Mutating a nanobody against a bacterial UspA domain-containing protein

The target, a bacterial UspA domain-containing protein: MTMKVLCPTDGTPHSMQAVVAAAELATKYGAALTICVVNVAHGGGRGPLIHHWSDAEAQKLLDDAVAVAGQNGQSDVHTAIVIDREAASGIVGYAETHQIDHIVMGTGDKRGLSRLVLGSVAADVAARAHCSVTIAR

The starting nanobody, numbered sequentially along its chain: QVQLVESGGGLVQPGGSLRLSCVDSRSLISGFPTNWYRQAPGKERELVAALFRSGSTDYADSVKGRFTISRDNAKNTVYLQMRDLKPEDTAVYYCNLGIIDPFEGIPWGQGTQVTVSS

Here is the predicted structure of the unmutated complex.
Amino acid sequence: MTMKVLCPTDGTPHSMQAVVAAAELATKYGAALTICVVNVAHGGGRGPLIHHWSDAEAQKLLDDAVAVAGQNGQSDVHTAIVIDREAASGIVGYAETHQIDHIVMGTGDKRGLSRLVLGSVAADVAARAHCSVTIAR
Amino acid sequence: QVQLVESGGGLVQPGGSLRLSCVDSRSLISGFPTNWYRQAPGKERELVAALFRSGSTDYADSVKGRFTISRDNAKNTVYLQMRDLKPEDTAVYYCNLGIIDPFEGIPWGQGTQVTVSS
């Protein structure tokens, strides 16, 4: 039975550190690695539904993360773009429906001197996921 | 290749009702937002209704109060209940899920035609 690892990315340095960690974990345990982008949907009530990233931007985030995974021993990864109102919901939804055993994610986008141990998305995923969650630093 | 299959369209008079169905053979509707779009001849495809995992919904202004989106996870089916139909609701209706595999392309089905004529 092949272990399944999910690594969400948002293109930040912290998320790329998570891709490296996820690739190392997948290599060590012979796990299947999936990299995903949650493209958050805004609006739709009184105007058009607008995604946070264009299709091209979301694809570039995935391509960059796939390249990082490849540089770290994972050349055959699965990918997905998930549309959701909130990132944590998209991550948990993917994990539940694809039987993910382990989520590896970054601490969130921090600028400057903020030293929050756990960003709001990572905290929400850890609270809601039914599988193991690793926060990569 | 996974497909979404739309059904339930037809010809109705103004003021009539229809319920559209969308079946997802992948059994993924519990994990992602579900959406209905429509495309009238010569126009762009537009979002009509969205149902998110939280249970929250959004509707286009033109259908608000007349259309209701819902789902039945056990049947892998999403519904669009349309009431008080108007000629401007005439379109092909499509459903999708809020998940895209960029290597497999956009998973649009054939849609289901709704025609409202007096």

All structures and effects on binding described here came from computation rather than experiment.

1. The first variant carried D58F in the nanobody's CDR2, where Asp58 lay against the target's Gly44 and formed a salt bridge with its Arg85. Predicted affinity rose sharply, and this became the working design. Phe58 gave up the salt bridge but touched target Gly44, Pro48 and Leu49, while the binder's Pro33 lost contact with target Asp84, and its Leu47 with target Leu49. Covering this nonpolar patch with a ring was probably worth more than the charge pair.

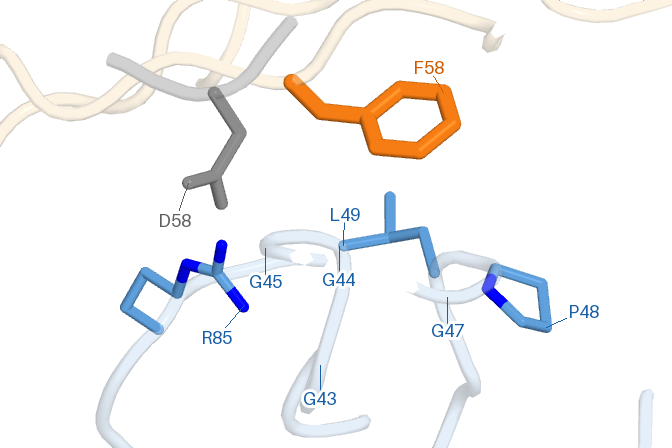
D58F near target Gly44, Pro48, Leu49 and Arg85, with the old side chain gray, the new one orange and target residues blue. These views use one predicted model apiece and draw its polar contacts as dashes; the discussion ignores those that don't recur across predictions.

2. R53K changed a CDR2 arginine that hydrogen-bonded to the backbone and side chain of target Ser89, touched Gly93 and paired with Glu96, close to the like-charged Arg128. The variant ranked worse and was set aside. Lys53 kept the bonds to Ser89 but paired with target Asp84 instead. Elsewhere, binder Leu28 reached Thr97 and binder Ser56 bonded to Arg85, while binder Phe52 and Ile99 lost touch with Asp84 and Ala80, respectively. Arginine's longer reach toward Glu96 may have suited the site better.

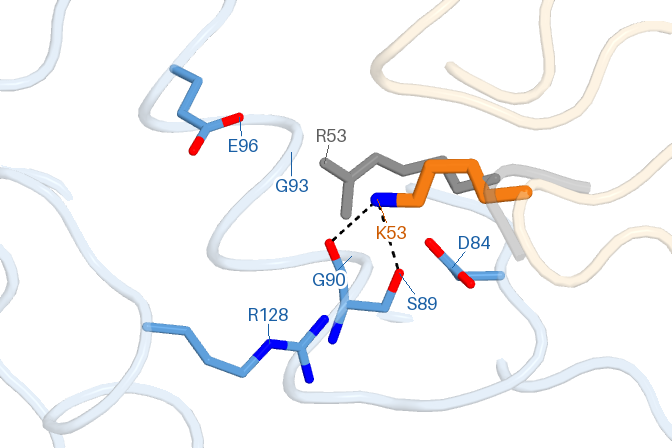
R53K with target Asp84, Ser89, Gly93, Glu96 and Arg128.

3. F52P replaced the CDR2 phenylalanine that rested against target Ala41, Leu49, Asp84 and Arg85. The predicted effect was strongly negative, so Phe52 stayed. No reliable bound structure emerged, leaving no new contacts to inspect. Proline probably could not fill the space of the aromatic ring, and it may also have strained the loop.

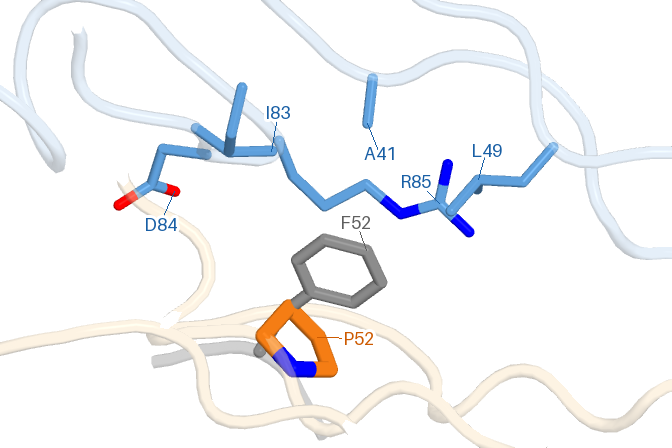
F52P laid onto the earlier pose, beside target Ala41, Leu49, Asp84 and Arg85.

4. F52W put a larger aromatic group at the same position, between the target's Ala41 and Leu49 and its Asp84 and Arg85. It ranked far below the working design and was dropped. The complex could not be modelled with confidence, but tryptophan's fused rings may have been too broad for a space that fitted phenylalanine.

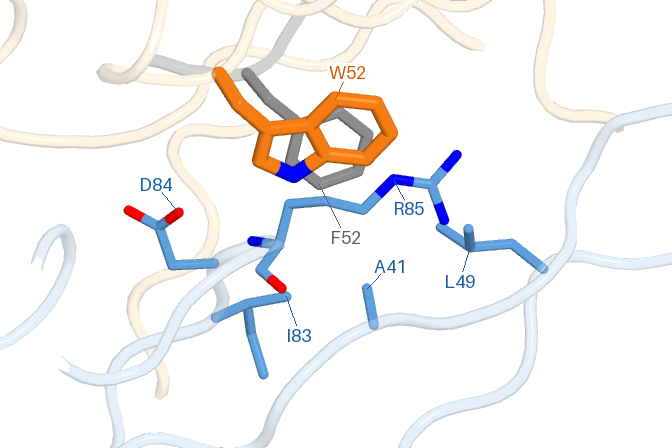
F52W among target Ala41, Leu49, Ile83, Asp84 and Arg85.

5. With F52Q, a flexible polar side chain took the place of the ring that touched those same target residues. Predicted affinity fell steeply, and the working design was unchanged. The variant's placement on the target was uncertain. An amide is costly to bury without hydrogen-bond partners, and it probably made a poor neighbor for target Ala41 and Leu49.

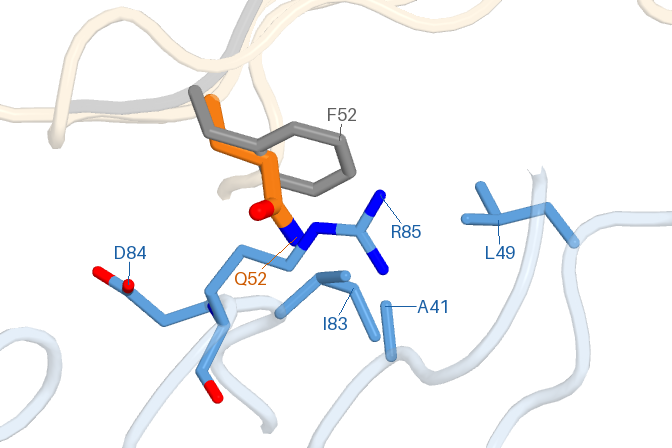
F52Q overlaid on the earlier pose, with target Ala41, Leu49, Asp84 and Arg85.

6. G31V added a branched side chain in CDR1, where Gly31 only grazed Gly93, Tyr94 and Thr97 on a target helix. The mutation was expected to reduce affinity greatly and was not kept. It yielded no dependable binding geometry. The loop may have passed too close to the helix to admit a side chain, or needed a backbone shape that glycine adopts most easily.

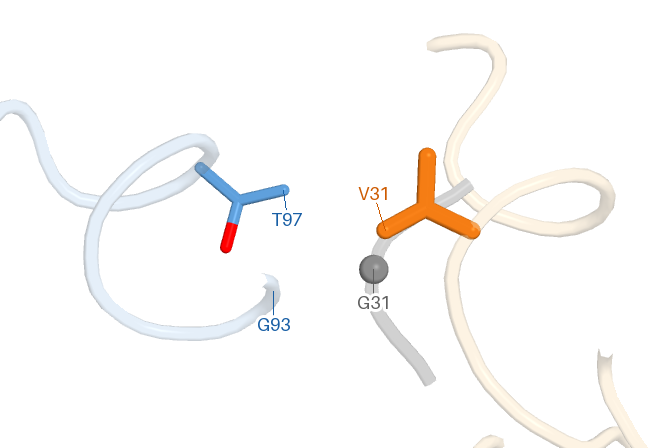
G31V next to target Gly93 and Thr97.

7. F52I exchanged the ring lying against target Ala41, Leu49, Asp84 and Arg85 for a branched aliphatic group. The variant ranked far worse, and Phe52 was retained. Although there was no trustworthy complex to examine, the result suggested that hydrophobicity alone was insufficient here and that the flat shape of the ring mattered.

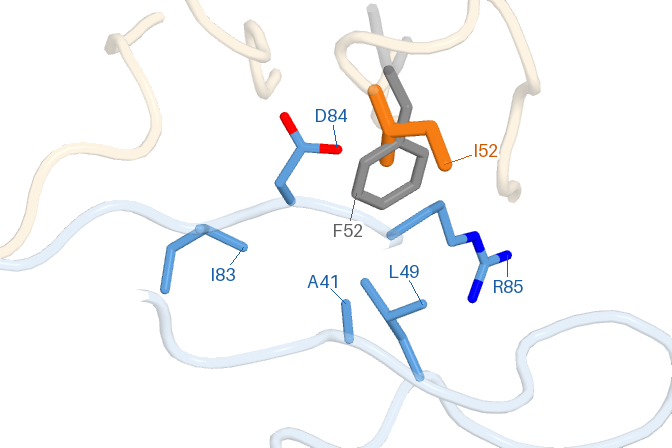
F52I placed on the earlier pose, near target Ala41, Leu49, Ile83 and Arg85.

8. G31Y introduced a large aromatic side chain at the glycine that skimmed target Gly93, Tyr94 and Thr97. A large fall in predicted affinity followed, so Gly31 remained. As with valine, the binding arrangement was unresolved. That such different side chains fared alike pointed to a need for glycine's small size or backbone freedom.

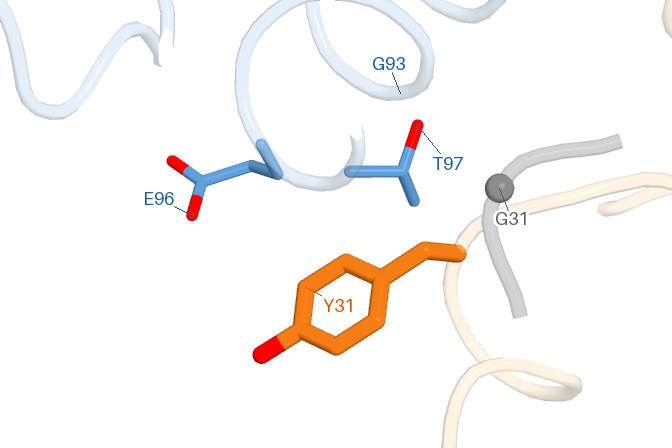
G31Y beside target Gly93, Glu96 and Thr97.

9. In CDR3, I99L shifted the branch point of a side chain that contacted target Ala80 and Tyr94. The predicted effect was positive, and the mutation joined D58F in the working design. Leu99 still lay against Tyr94 but no longer reached Ala80, so the contacts did not explain the gain. Leucine may simply have fitted with less strain.

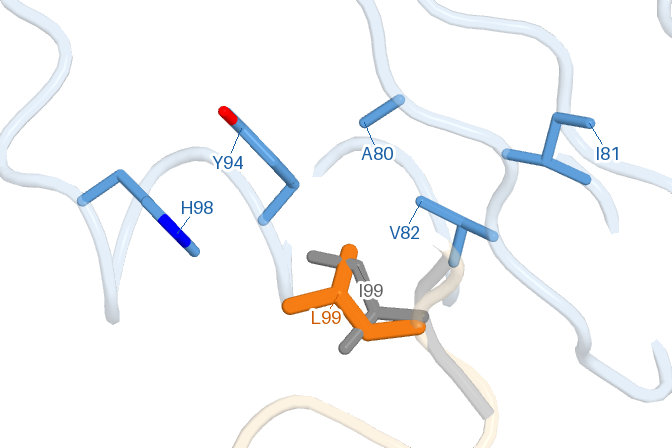
I99L with target Ala80, Val82, Tyr94 and His98.

10. R53K was tried again, now alongside Leu99, with Arg53 still engaging target Ser89, Gly93 and Glu96 near Arg128. Predicted affinity fell, and arginine was kept. Lys53 again bonded to Ser89 and traded Glu96 for target Asp84, while binder Ser56 gained a hydrogen bond to target Arg85. The repeat suggested that the reach and shape of the charged group mattered as well as its sign.

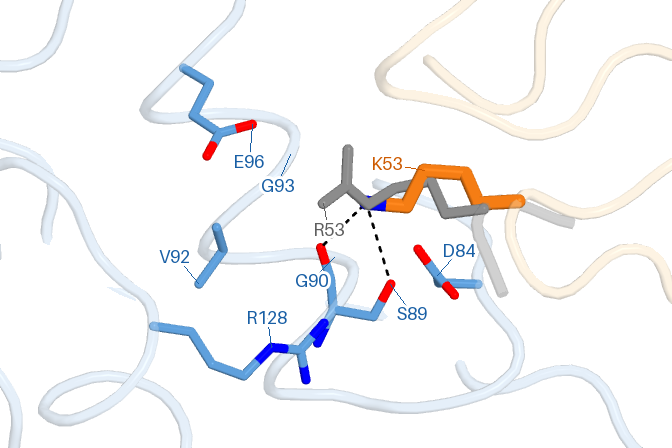
R53K among target Asp84, Ser89, Val92, Glu96 and Arg128.

11. P33A removed the proline ring in CDR1 that leaned on target Ile83. This variant ranked better and became the working design, carrying D58F + I99L + P33A. Ala33 made only marginal contact with Ile83, but binder Ser56 gained a hydrogen bond to target Arg85, and binder Phe103 met target Thr79. A smaller, less rigid residue may have let the neighboring loops settle against the target.

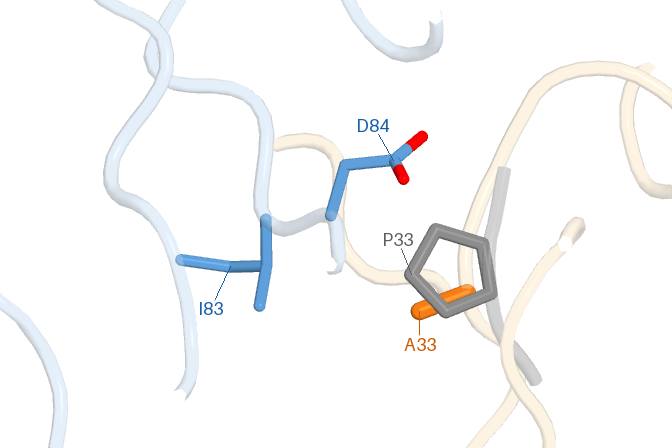
P33A beside target Ile83 and Asp84.

12. R53Y put an uncharged aromatic residue in place of the arginine that bonded to target Ser89 and Glu96 near Arg128. Predicted affinity dropped markedly, and the variant was discarded. Tyr53 contacted target Val82, Gly90, Gly93 and Tyr94 and made a backbone hydrogen bond to Asp84. The links to Ser89 and Glu96 disappeared, as did the bond from binder Ser56 to target Arg85. The added packing apparently could not repay the loss of these polar interactions.

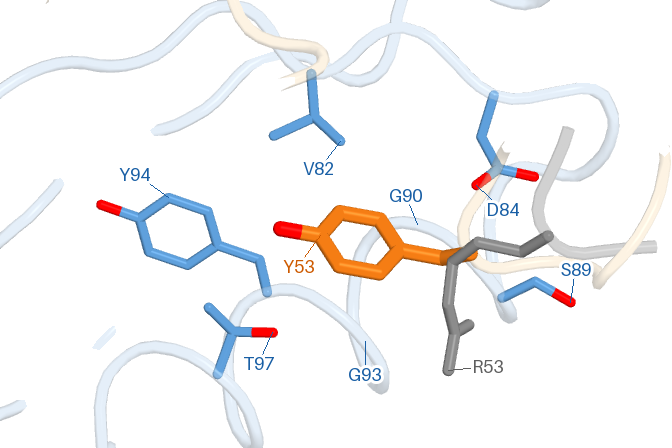
R53Y with target Val82, Asp84, Ser89, Gly93 and Tyr94.

13. F52Y added a hydroxyl to the ring that sat against target Ala41, Leu49, Asp84 and Arg85. Predicted affinity was essentially unchanged, and the working design kept Phe52. Tyr52 held on to Ala41, Asp84 and Arg85, though not Leu49. Preserving the six-membered aromatic ring seemed to satisfy the site, with the hydroxyl offering no net benefit.

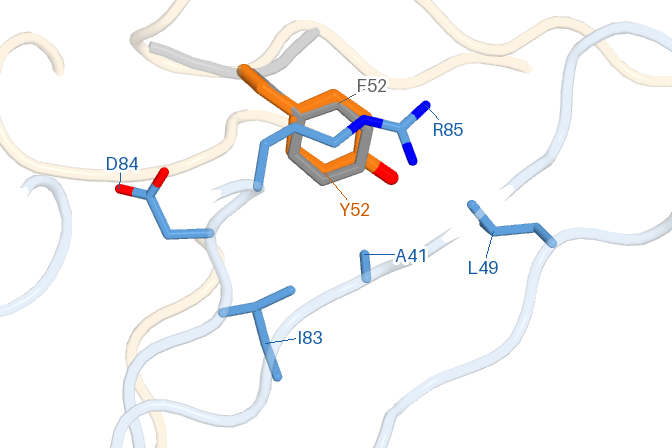
F52Y near target Ala41, Leu49, Asp84 and Arg85.

14. P102Y altered the CDR3 proline that nestled against Gln59 and Leu62 of a target helix and Ile81 of a target strand. The predicted effect was negative, so Pro102 stayed. Tyr102 hydrogen-bonded to Gln59 and touched target Thr79 but left Leu62 and Ile81, and binder Phe103 moved from Thr79 to target His78. The new bond probably did not make up for proline's compact nonpolar fit.

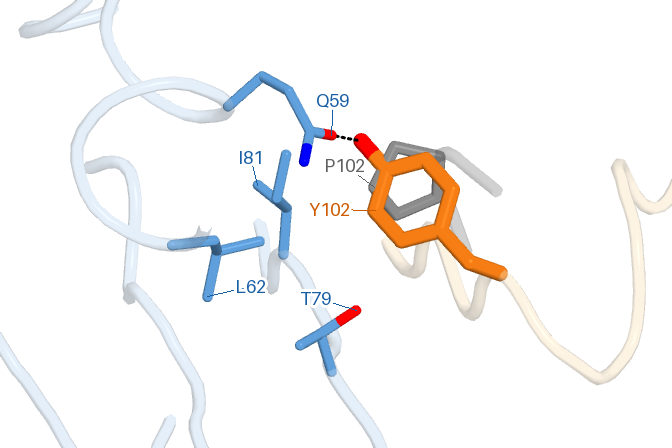
P102Y with the old binder laid onto the new pose, near target Gln59, Leu62, Thr79 and Ile81.

15. F32Y extended the CDR1 ring that contacted target Val82, Tyr94, Thr97 and His98. The variant ranked far worse and was not carried forward. Tyr32 gained a hydrogen bond to His98 and stayed against Val82 and Tyr94, but it lost Thr97, and binder Phe103 lost target Thr79. These modest shifts did not fully explain so large an effect. The hydroxyl may have been costly to bury or may have displaced the ring.

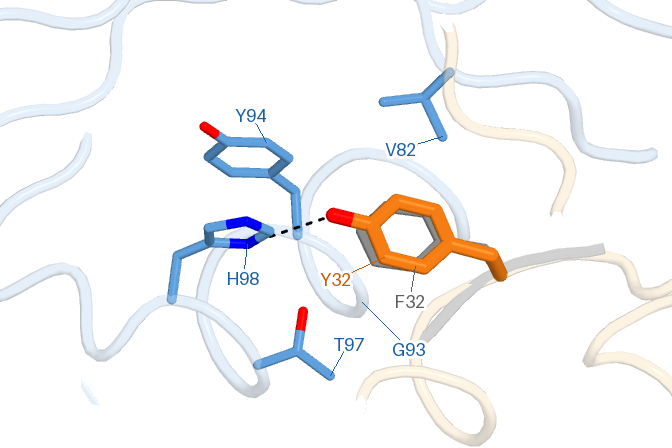
F32Y among target Val82, Tyr94, Thr97 and His98.

16. F52L substituted a smaller hydrophobic residue for the phenylalanine facing target Ala41, Leu49, Asp84 and Arg85. It was expected to reduce affinity substantially, and Phe52 remained. The nanobody could not be placed reliably on the target. Like isoleucine, leucine presumably lacked the flat surface that phenylalanine and tyrosine shared.

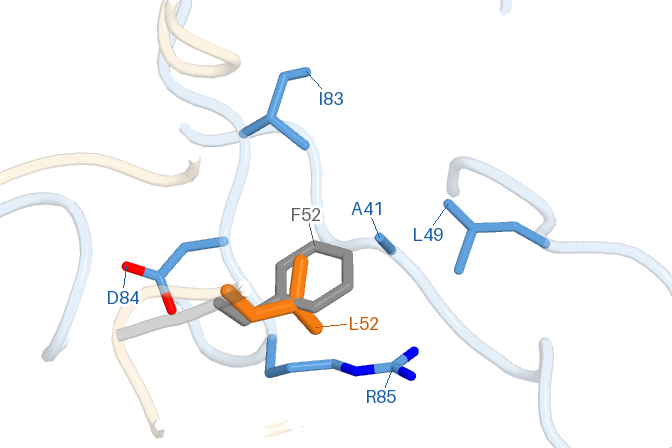
F52L superimposed on the earlier pose, with target Ala41, Leu49, Asp84 and Arg85.

17. F58L replaced the CDR2 ring that now covered target Gly44 and Leu49. Predicted affinity fell a long way, and the working design kept Phe58. Leu58 touched the same residues, but the binder's Phe52, Ser56 and Phe103 lost their respective contacts with target Asp84, Arg85 and Thr79. The larger ring may have helped hold the nanobody in an orientation that supported those interactions.

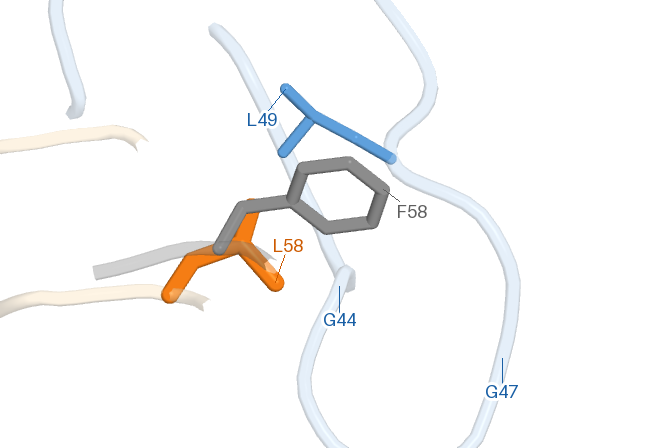
F58L beside target Gly44, Gly47 and Leu49.

The best design overall carried P33A + D58F + I99L, ranked far better than the starting nanobody and had a confidently predicted interface. Its sequence was: QVQLVESGGGLVQPGGSLRLSCVDSRSLISGFATNWYRQAPGKERELVAALFRSGSTFYADSVKGRFTISRDNAKNTVYLQMRDLKPEDTAVYYCNLGLIDPFEGIPWGQGTQVTVSS

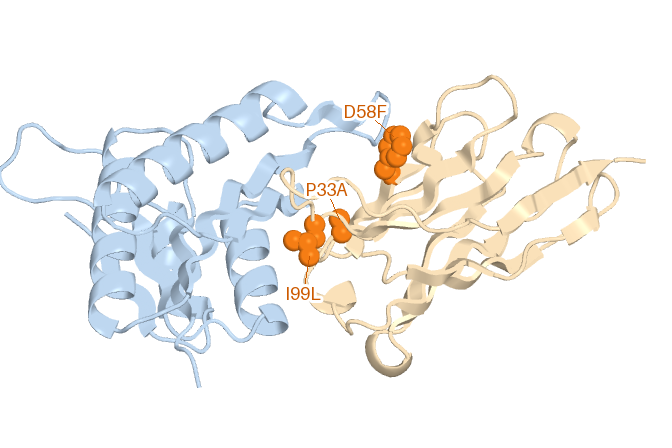
The final complex, with the target pale blue, the binder pale orange and the side chains changed by P33A + D58F + I99L as orange spheres.

Against this target, the predictions favored a binder with well-fitted aromatic rings at positions 32, 52 and 58. Phe58 covered target Gly44 and Leu49 and did far better than aspartate or leucine. Position 52, facing target Ala41, Leu49, Asp84 and Arg85, accepted phenylalanine or tyrosine but none of the larger, aliphatic or polar alternatives tried. Position 32, against target Val82, Tyr94, Thr97 and His98, strongly preferred phenylalanine to tyrosine.

Around these rings, the predictions favored arginine at 53 to link target Ser89 and Glu96, glycine at 31, alanine at 33, leucine at 99 against target Tyr94, and a compact proline at 102. The modelled interface also included backbone hydrogen bonds from binder Gly98 and Ile100 to the target strand at Ile83 and Ile81, and hydrogen bonds from binder Ser56 and Lys64 to target Arg85 and the Gly45 backbone, although these binder positions were never mutated. The changes to avoid, by these predictions, were adding bulk at 31, removing the ring at 52 or 58, and giving up the native fit at 32, 53 or 102 in exchange for a new hydrogen bond or salt bridge.